Student: A lysine on a target helix lies against the third CDR loops of both antibody chains. It belongs to a DUF302 domain-containing protein from Actinomycetes.

The target is: MNLRTRHLQVFGVIDHAAAARTAGLTMLFETVIVFGNPAVGTALMLADPRIGYDLPMRMLVRALPTGGSEIVYRDPMTLASEYDLADVVPVLEKLSSLLLDIADGIR

The starting antibody Fv is: VH: EVQLVESGGGLIQPGGSLRLSCAASGLTLSSSDMSWVRQAPGKGLEWVSVLYYSGNTFYAGSVKGRFTISRDNSKNTLYLQMNSLRAEDTAVYYCARDRSFSGFGVWGQGTTVTVSS VL: DIQMTQSPSSLSASVGDRVTITCRASQSTIFGVNWYQQKPGKAPKLLIYATDNLDSGVPSRFSGSGSGTDFTLTISSLQPEDFATYYCQQEGTSSPYTFGPGTKVDIK

Folding the sequences together gives this model.
Amino acid sequence: MNLRTRHLQVFGVIDHAAAARTAGLTMLFETVIVFGNPAVGTALMLADPRIGYDLPMRMLVRALPTGGSEIVYRDPMTLASEYDLADVVPVLEKLSSLLLDIADGIR
Amino acid sequence: EVQLVESGGGLIQPGGSLRLSCAASGLTLSSSDMSWVRQAPGKGLEWVSVLYYSGNTFYAGSVKGRFTISRDNSKNTLYLQMNSLRAEDTAVYYCARDRSFSGFGVWGQGTTVTVSS
Amino acid sequence: DIQMTQSPSSLSASVGDRVTITCRASQSTIFGVNWYQQKPGKAPKLLIYATDNLDSGVPSRFSGSGSGTDFTLTISSLQPEDFATYYCQQEGTSSPYTFGPGTKVDIK
Repeated sequence: MNLRTRHLQVFGVIDHAAAARTAGLTMLFETVIVFGNPAVGTALMLADPRIGYDLPMRMLVRALPTGGSEIVYRDPMTLASEYDLADVVPVLEKLSSLLLDIADGIR
Repeated sequence: EVQLVESGGGLIQPGGSLRLSCAASGLTLSSSDMSWVRQAPGKGLEWVSVLYYSGNTFYAGSVKGRFTISRDNSKNTLYLQMNSLRAEDTAVYYCARDRSFSGFGVWGQGTTVTVSS
Repeated sequence: DIQMTQSPSSLSASVGDRVTITCRASQSTIFGVNWYQQKPGKAPKLLIYATDNLDSGVPSRFSGSGSGTDFTLTISSLQPEDFATYYCQQEGTSSPYTFGPGTKVDIK
């Protein structure tokens, strides 16, 4: 699904269940994918450099106790209340739509 | 298969109003971004408006204040309300599925609006 | 806002020719450009998105390149079905979209 857009780079994968095992603990599958698009990130940071704290975007994929999985991510539109992004609202809308499309493709 | 079918075009006098419809199938408008694009006779493409799935809208300067994009999720139909029509609004109007950073991949066949006295 | 120009406005070429169409933005385009093909009486068809990504089902003879303000659509070996008008389109940050004026390709 991420292959439909060349703009996304995976910067990291955090496997919480594997980390728990190194601590001698057990938990259900729970993995964070850290990814972004330098052009999109740059557009947002040019509008408000402080937003770099909340970039790149992340998605959580986790197993449910009932079976199946869940995908969790922050809607980028919520960042408009935290940063001065009025001039780049279309970029946030496009990013929000992109994340929804990626999440639907994983499911 | 995704399909978009526009309707509601016609002949209208300057100053009149017209509402275009775009019936969607194979996609859910409440989770989709949608745009209107127009093409005057013998001319190029002009982006008119976008409705993001969030409900936020943006308009080209040439139509801002006169045109309103909206949707009815229960009918899975996109609308373009056009008020205070001018001769320069004469065009074929297309609706298109707007995929962020990936262009307009699905287009309707268009509906023709002619504004003439 | 960003203006787009295309060059040439029209051209004639023979089947098998290499065809190059250029698109220029008035300001650097952070997200690149998309390219569309339109045949008379038909809706546009997406060919290339984000500068150089072929849309699904588009023949490999189409390619895109460029950066900043200058972008190119190339048809490596023109086919009879490529007779059409080609439009570039940028995606903006404050104004979402601008199309170029188009390039008409006629086959001799």

Tutor: That is target K94, which forms a salt bridge with light-chain E91. Numbering runs sequentially along each chain. Every structure and binding effect here is computed, not measured.

Student: Heavy-chain R99 forms a salt bridge with target D101 but sits near the positive R4. Is R99→E a predicted upgrade or downgrade?

Tutor: An upgrade, so this mutant becomes the reference, our best design so far. The glutamate only grazes target R6, while heavy-chain F101 gains contact with target V91 and L95. Less repulsion from R4 may help the loop settle.

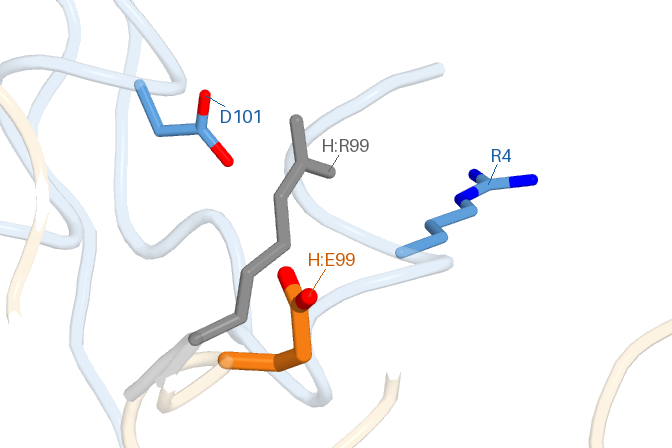
Heavy-chain R99→E near target R4 and D101, with the old side chain gray, the new one orange and target residues blue. The close-ups each come from a single predicted structure, whose polar contacts are dashed; a bond that most other predictions lack is treated as absent in the text.

Student: Heavy-chain S54 hydrogen-bonds to target E93, heavy-chain F58 covers target V89 and P90, and light-chain T93 meets target V91. Does predicted binding drop with S54→P/F58→L/T93→G?

Tutor: Yes, it drops. Proline meets target S96, S97 and L100 instead, leucine keeps only P90, and glycine makes little contact. The lost hydrogen bond and thinner packing may both matter.

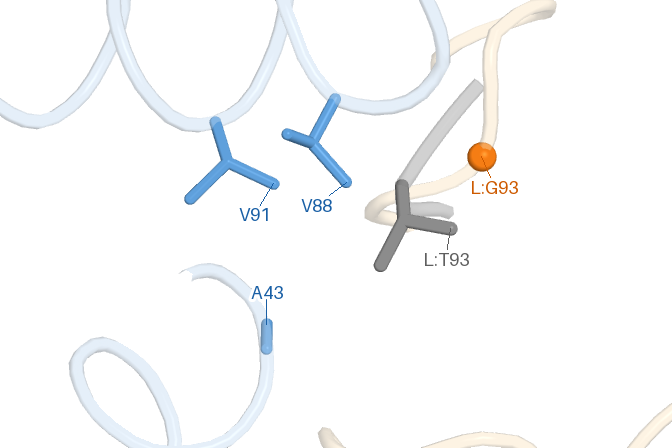
Light-chain T93→G near target A43, V88 and V91.

Student: Heavy-chain Y53 lies against target S96, S97 and L100, heavy-chain E99 grazes target R6, and light-chain I30 meets target A39 and A43. Is modelled binding weaker or stronger with Y53→H/E99→R/I30→Y?

Tutor: Neither, so the reference stays. Histidine keeps the old contacts and adds a hydrogen bond to target S97, arginine grazes R6, and tyrosine reaches A43 and L46. Gains and losses may cancel.

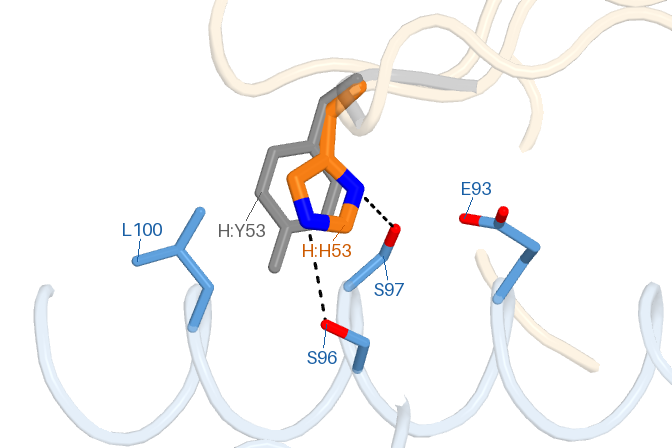
Heavy-chain Y53→H near target E93, S96, S97 and L100.

Student: Heavy-chain Y53 also hydrogen-bonds to target S96, and light-chain F31 covers target A39, V40 and V91. Is Y53→D/F31→P predicted to bind better?

Tutor: No, worse. Aspartate bonds to target S97 but approaches the negative E93, and proline merely brushes N37. Repulsion and the loss of both aromatic rings are plausible causes.

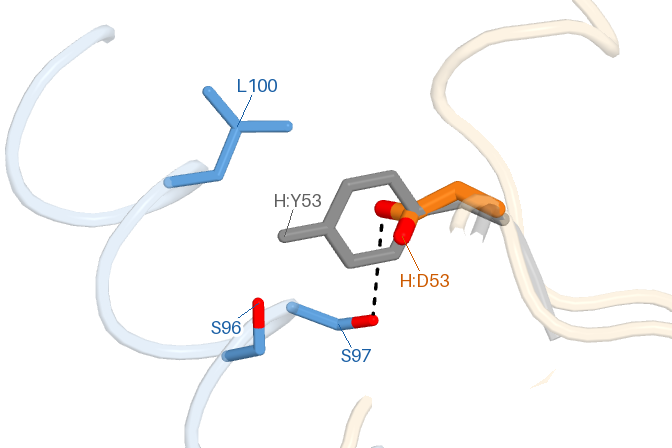
Heavy-chain Y53→D near target S96, S97 and L100.

Student: Heavy-chain F58 rests on target V89 and P90, and light-chain F31 on the patch around target V40. Is F58→W/F31→H a predicted upgrade or downgrade?

Tutor: A downgrade. Tryptophan keeps the same partners, but histidine turns to target H7 and N37. Uncovering the hydrophobic patch probably hurts, though neither replacement is isolated.

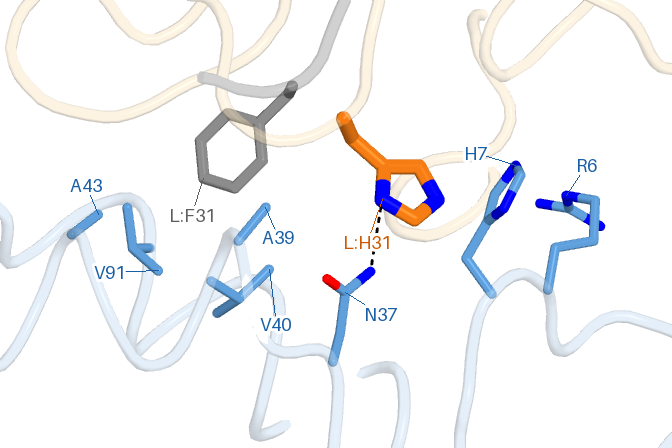
Light-chain F31→H near target H7, N37, A39, V40 and V91.

Student: Heavy-chain F101 nestles among target V40, V91, K94, L95 and L98, and light-chain Y49 meets target H7. With heavy-chain F58 changed too, does computed binding fall in F58→Y/F101→L/Y49→Q?

Tutor: Yes, sharply, and the pose shifts. Tyrosine moves to target E93, leucine retains only K94 and L98, and glutamine finds no lasting partner. Leucine probably underfills the hydrophobic site, but all three could contribute.

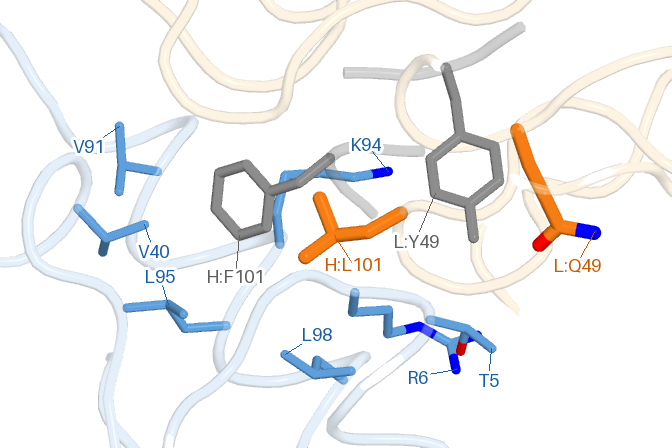
Heavy-chain F101→L and light-chain Y49→Q near target T5, V40, V91, K94, L95 and L98.

Student: Heavy-chain D33 hydrogen-bonds to target S97, and light-chain F31 covers that patch at target V40. Is predicted binding weaker or stronger with D33→Y/F31→I?

Tutor: Far weaker. The antibody cannot be placed reliably, so there are no contacts to explain why.

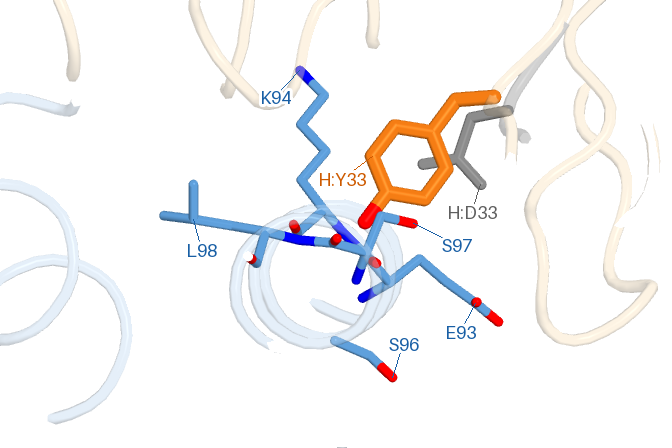
Heavy-chain D33→Y, laid onto the reference pose, near target E93, K94 and S97.

Student: Light-chain T93 touches target V91. Is T93→P predicted to bind better?

Tutor: No, comparably. Proline skims target A43, V88, P90 and V91, while other light-chain contacts come and go. The threonine seems dispensable.

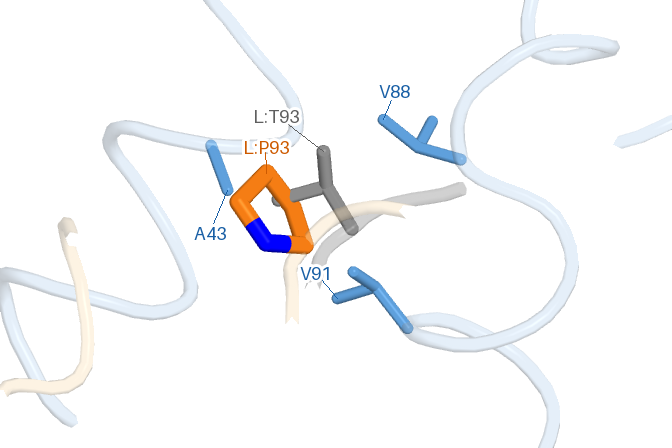
Light-chain T93→P near target A43, V88 and V91.

Student: Heavy-chain Y52 lies against target P90 and E93, and heavy-chain S54 bonds to that same glutamate. Is Y52→F/S54→T a predicted upgrade or downgrade?

Tutor: An upgrade, and the new reference. Phenylalanine adds contact with target K94, while threonine keeps the hydrogen bond and also presses against E93. Closer packing may explain the gain, which could come from either replacement.

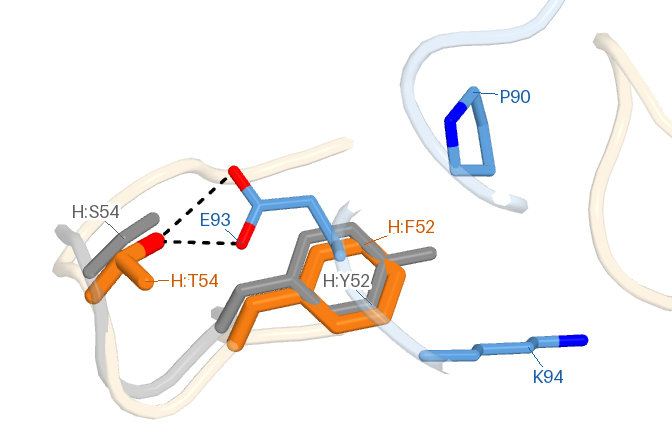
Heavy-chain Y52→F/S54→T near target P90, E93 and K94.

Student: Heavy-chain D98 grazes target K94. Heavy-chain S100 bonds to target S97 and the K94 backbone, and touches L98. Does predicted binding go down with D98→P/S100→A?

Tutor: No, it stays level, and the pair is not kept. Proline has no stable partner, alanine rests on target K94 and L98, and the light-chain P96 backbone gains a bond to that lysine. This may offset the lost serine bonds.

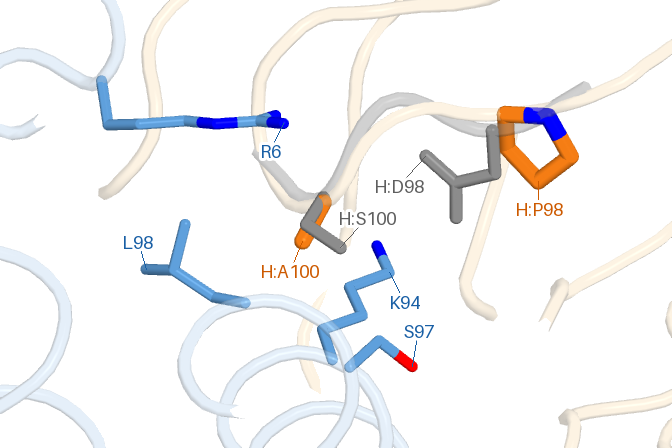
Heavy-chain D98→P/S100→A near target K94, S97 and L98.

Student: Light-chain G92 brushes target V91 and K94. Combining its replacement with that heavy-chain pair, is modelled binding weaker or stronger in D98→P/S100→A/G92→P?

Tutor: Stronger, and all three enter the reference. Since the pair alone is neutral, light-chain G92→P appears to make the difference in this setting. Its proline hardly touches target K94, but light-chain P96 regains target P90, so it may act by stiffening the loop.

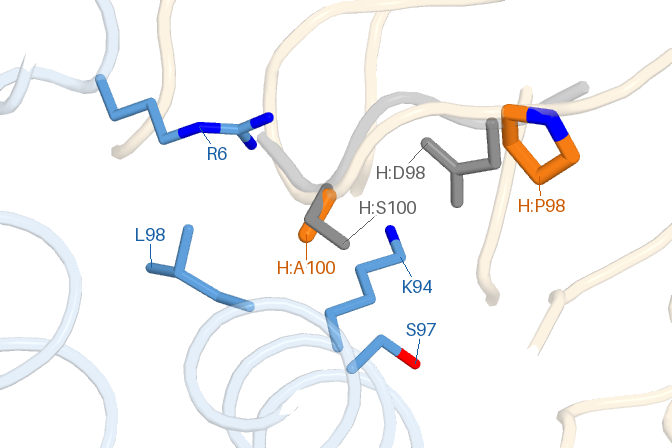
This mutant's heavy-chain D98→P/S100→A near target K94, S97 and L98.

Student: Heavy-chain S31 just reaches target L100. Is S31→T predicted to bind better?

Tutor: No, about equally. Threonine sits more fully against that leucine, but light-chain Y49 loses a hydrogen bond to the target T5 backbone, perhaps an even trade.

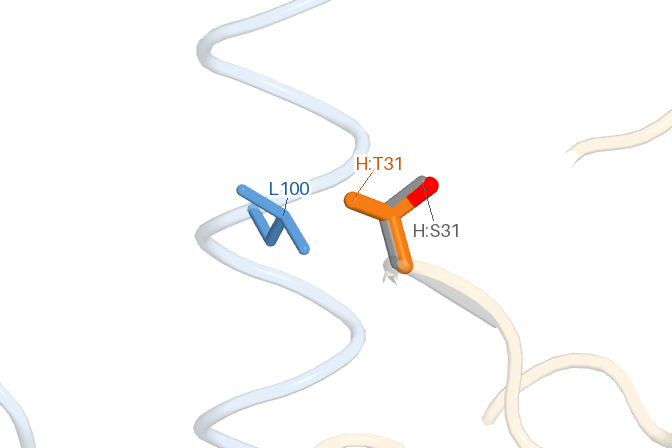
Heavy-chain S31→T beside target L100.

Student: Light-chain D52 has no consistent target contact. Paired with the same heavy-chain replacement, is S31→T/D52→N a predicted upgrade or downgrade?

Tutor: Neither, a sideways move. The same trade recurs, and asparagine also finds no partner, so that charge seems to matter little.

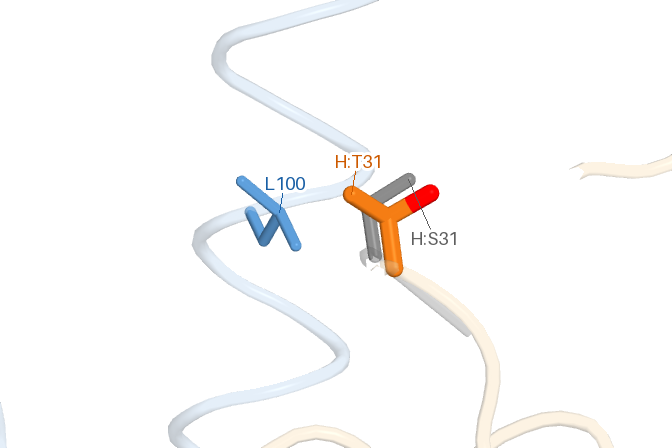
This mutant's heavy-chain S31→T beside target L100.

Student: Heavy-chain F52 lies against target E93 and K94, and light-chain Y97 against the same lysine. Does computed binding fall with F52→I/Y97→L?

Tutor: Yes, steeply, and no trustworthy pose emerges. Flat rings may be needed to cradle the lysine's long side chain, but there are no contacts to confirm that.

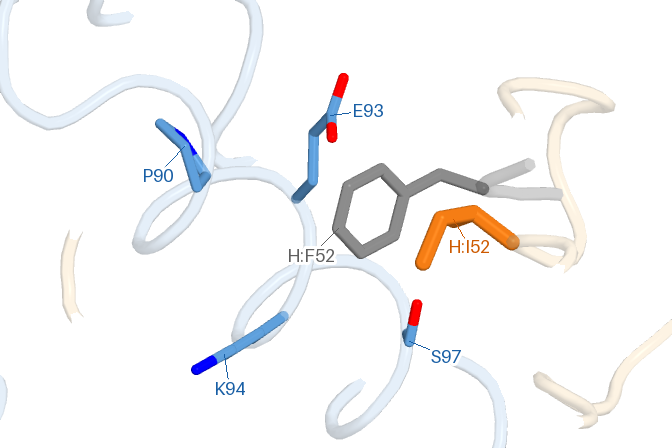
Heavy-chain F52→I with target P90, E93, K94 and S97.

Student: Heavy-chain S31 grazes target L100, and light-chain T93 meets target V91. Is predicted binding weaker or stronger with S31→T/T93→N?

Tutor: Neither. Threonine rests on target L100 and asparagine on V88 and V91, while the bond to T5 is again lost. Extra contact here seems to add little.

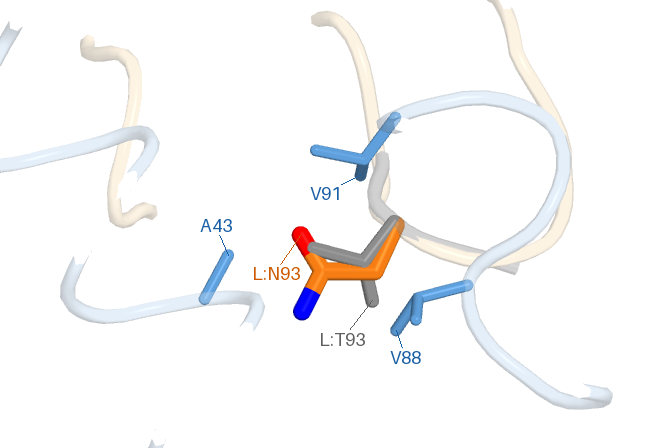
Light-chain T93→N near target A43, V88 and V91.

Student: Heavy-chain F52 and T54 both meet target E93, and the former also meets K94, which light-chain P92 brushes. Is the reversal F52→Y/T54→S/P92→G predicted to bind better?

Tutor: No, far worse. Tyrosine touches only target E93, serine keeps just its hydrogen bond, and glycine still brushes K94. Light-chain P96 loses target P90. Looser packing and a more flexible loop would fit the earlier results.

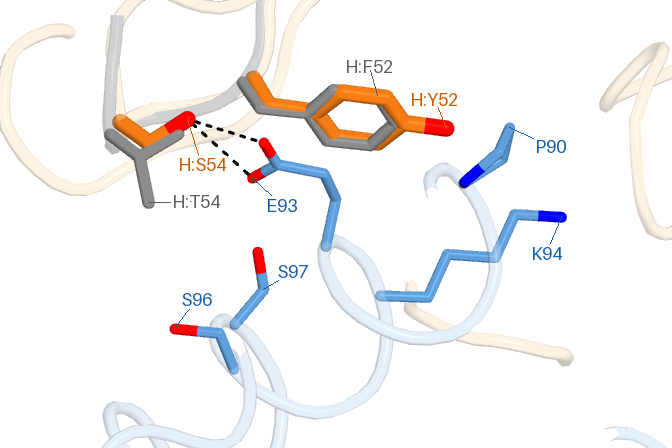
Heavy-chain F52→Y/T54→S near target P90, E93 and K94.

Student: Which design is best overall?

Tutor: The one carrying heavy-chain Y52→F/S54→T/D98→P/R99→E/S100→A and light-chain G92→P. It is predicted to bind far better than the start, with a confidently modelled interface. Heavy-chain E99 now forms a salt bridge with target R6, though it sits near the negative D101.

Its sequence is: VH: EVQLVESGGGLIQPGGSLRLSCAASGLTLSSSDMSWVRQAPGKGLEWVSVLFYTGNTFYAGSVKGRFTISRDNSKNTLYLQMNSLRAEDTAVYYCARPEAFSGFGVWGQGTTVTVSS VL: DIQMTQSPSSLSASVGDRVTITCRASQSTIFGVNWYQQKPGKAPKLLIYATDNLDSGVPSRFSGSGSGTDFTLTISSLQPEDFATYYCQQEPTSSPYTFGPGTKVDIK

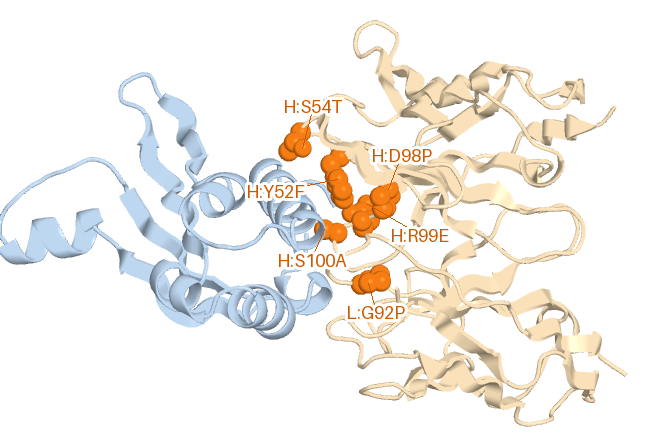
The final complex, with the target pale blue, the binder pale orange and side chains that differ from the start as orange spheres.

Student: What does this target want from a binder?

Tutor: The predictions favor surrounding target K94 with aromatic rings at heavy-chain 52 and light-chain 97 and an acid at light-chain 91. They favor phenylalanines at heavy-chain 101 and light-chain 31 over the hydrophobic surface around target V40 and V91, and at heavy-chain 58 over target V89 and P90. Small polar side chains supply hydrogen bonds, from heavy-chain T54 and N56 to target E93 and from heavy-chain D33 to target S97. Proline suits light-chain 92, probably by shaping the loop.

Heavy-chain 31 and light-chain 93 tolerate some variation. Although the evidence comes from combined replacements, the predictions argue against trading the central aromatic rings for aliphatic or polar side chains, or putting an acid beside target E93.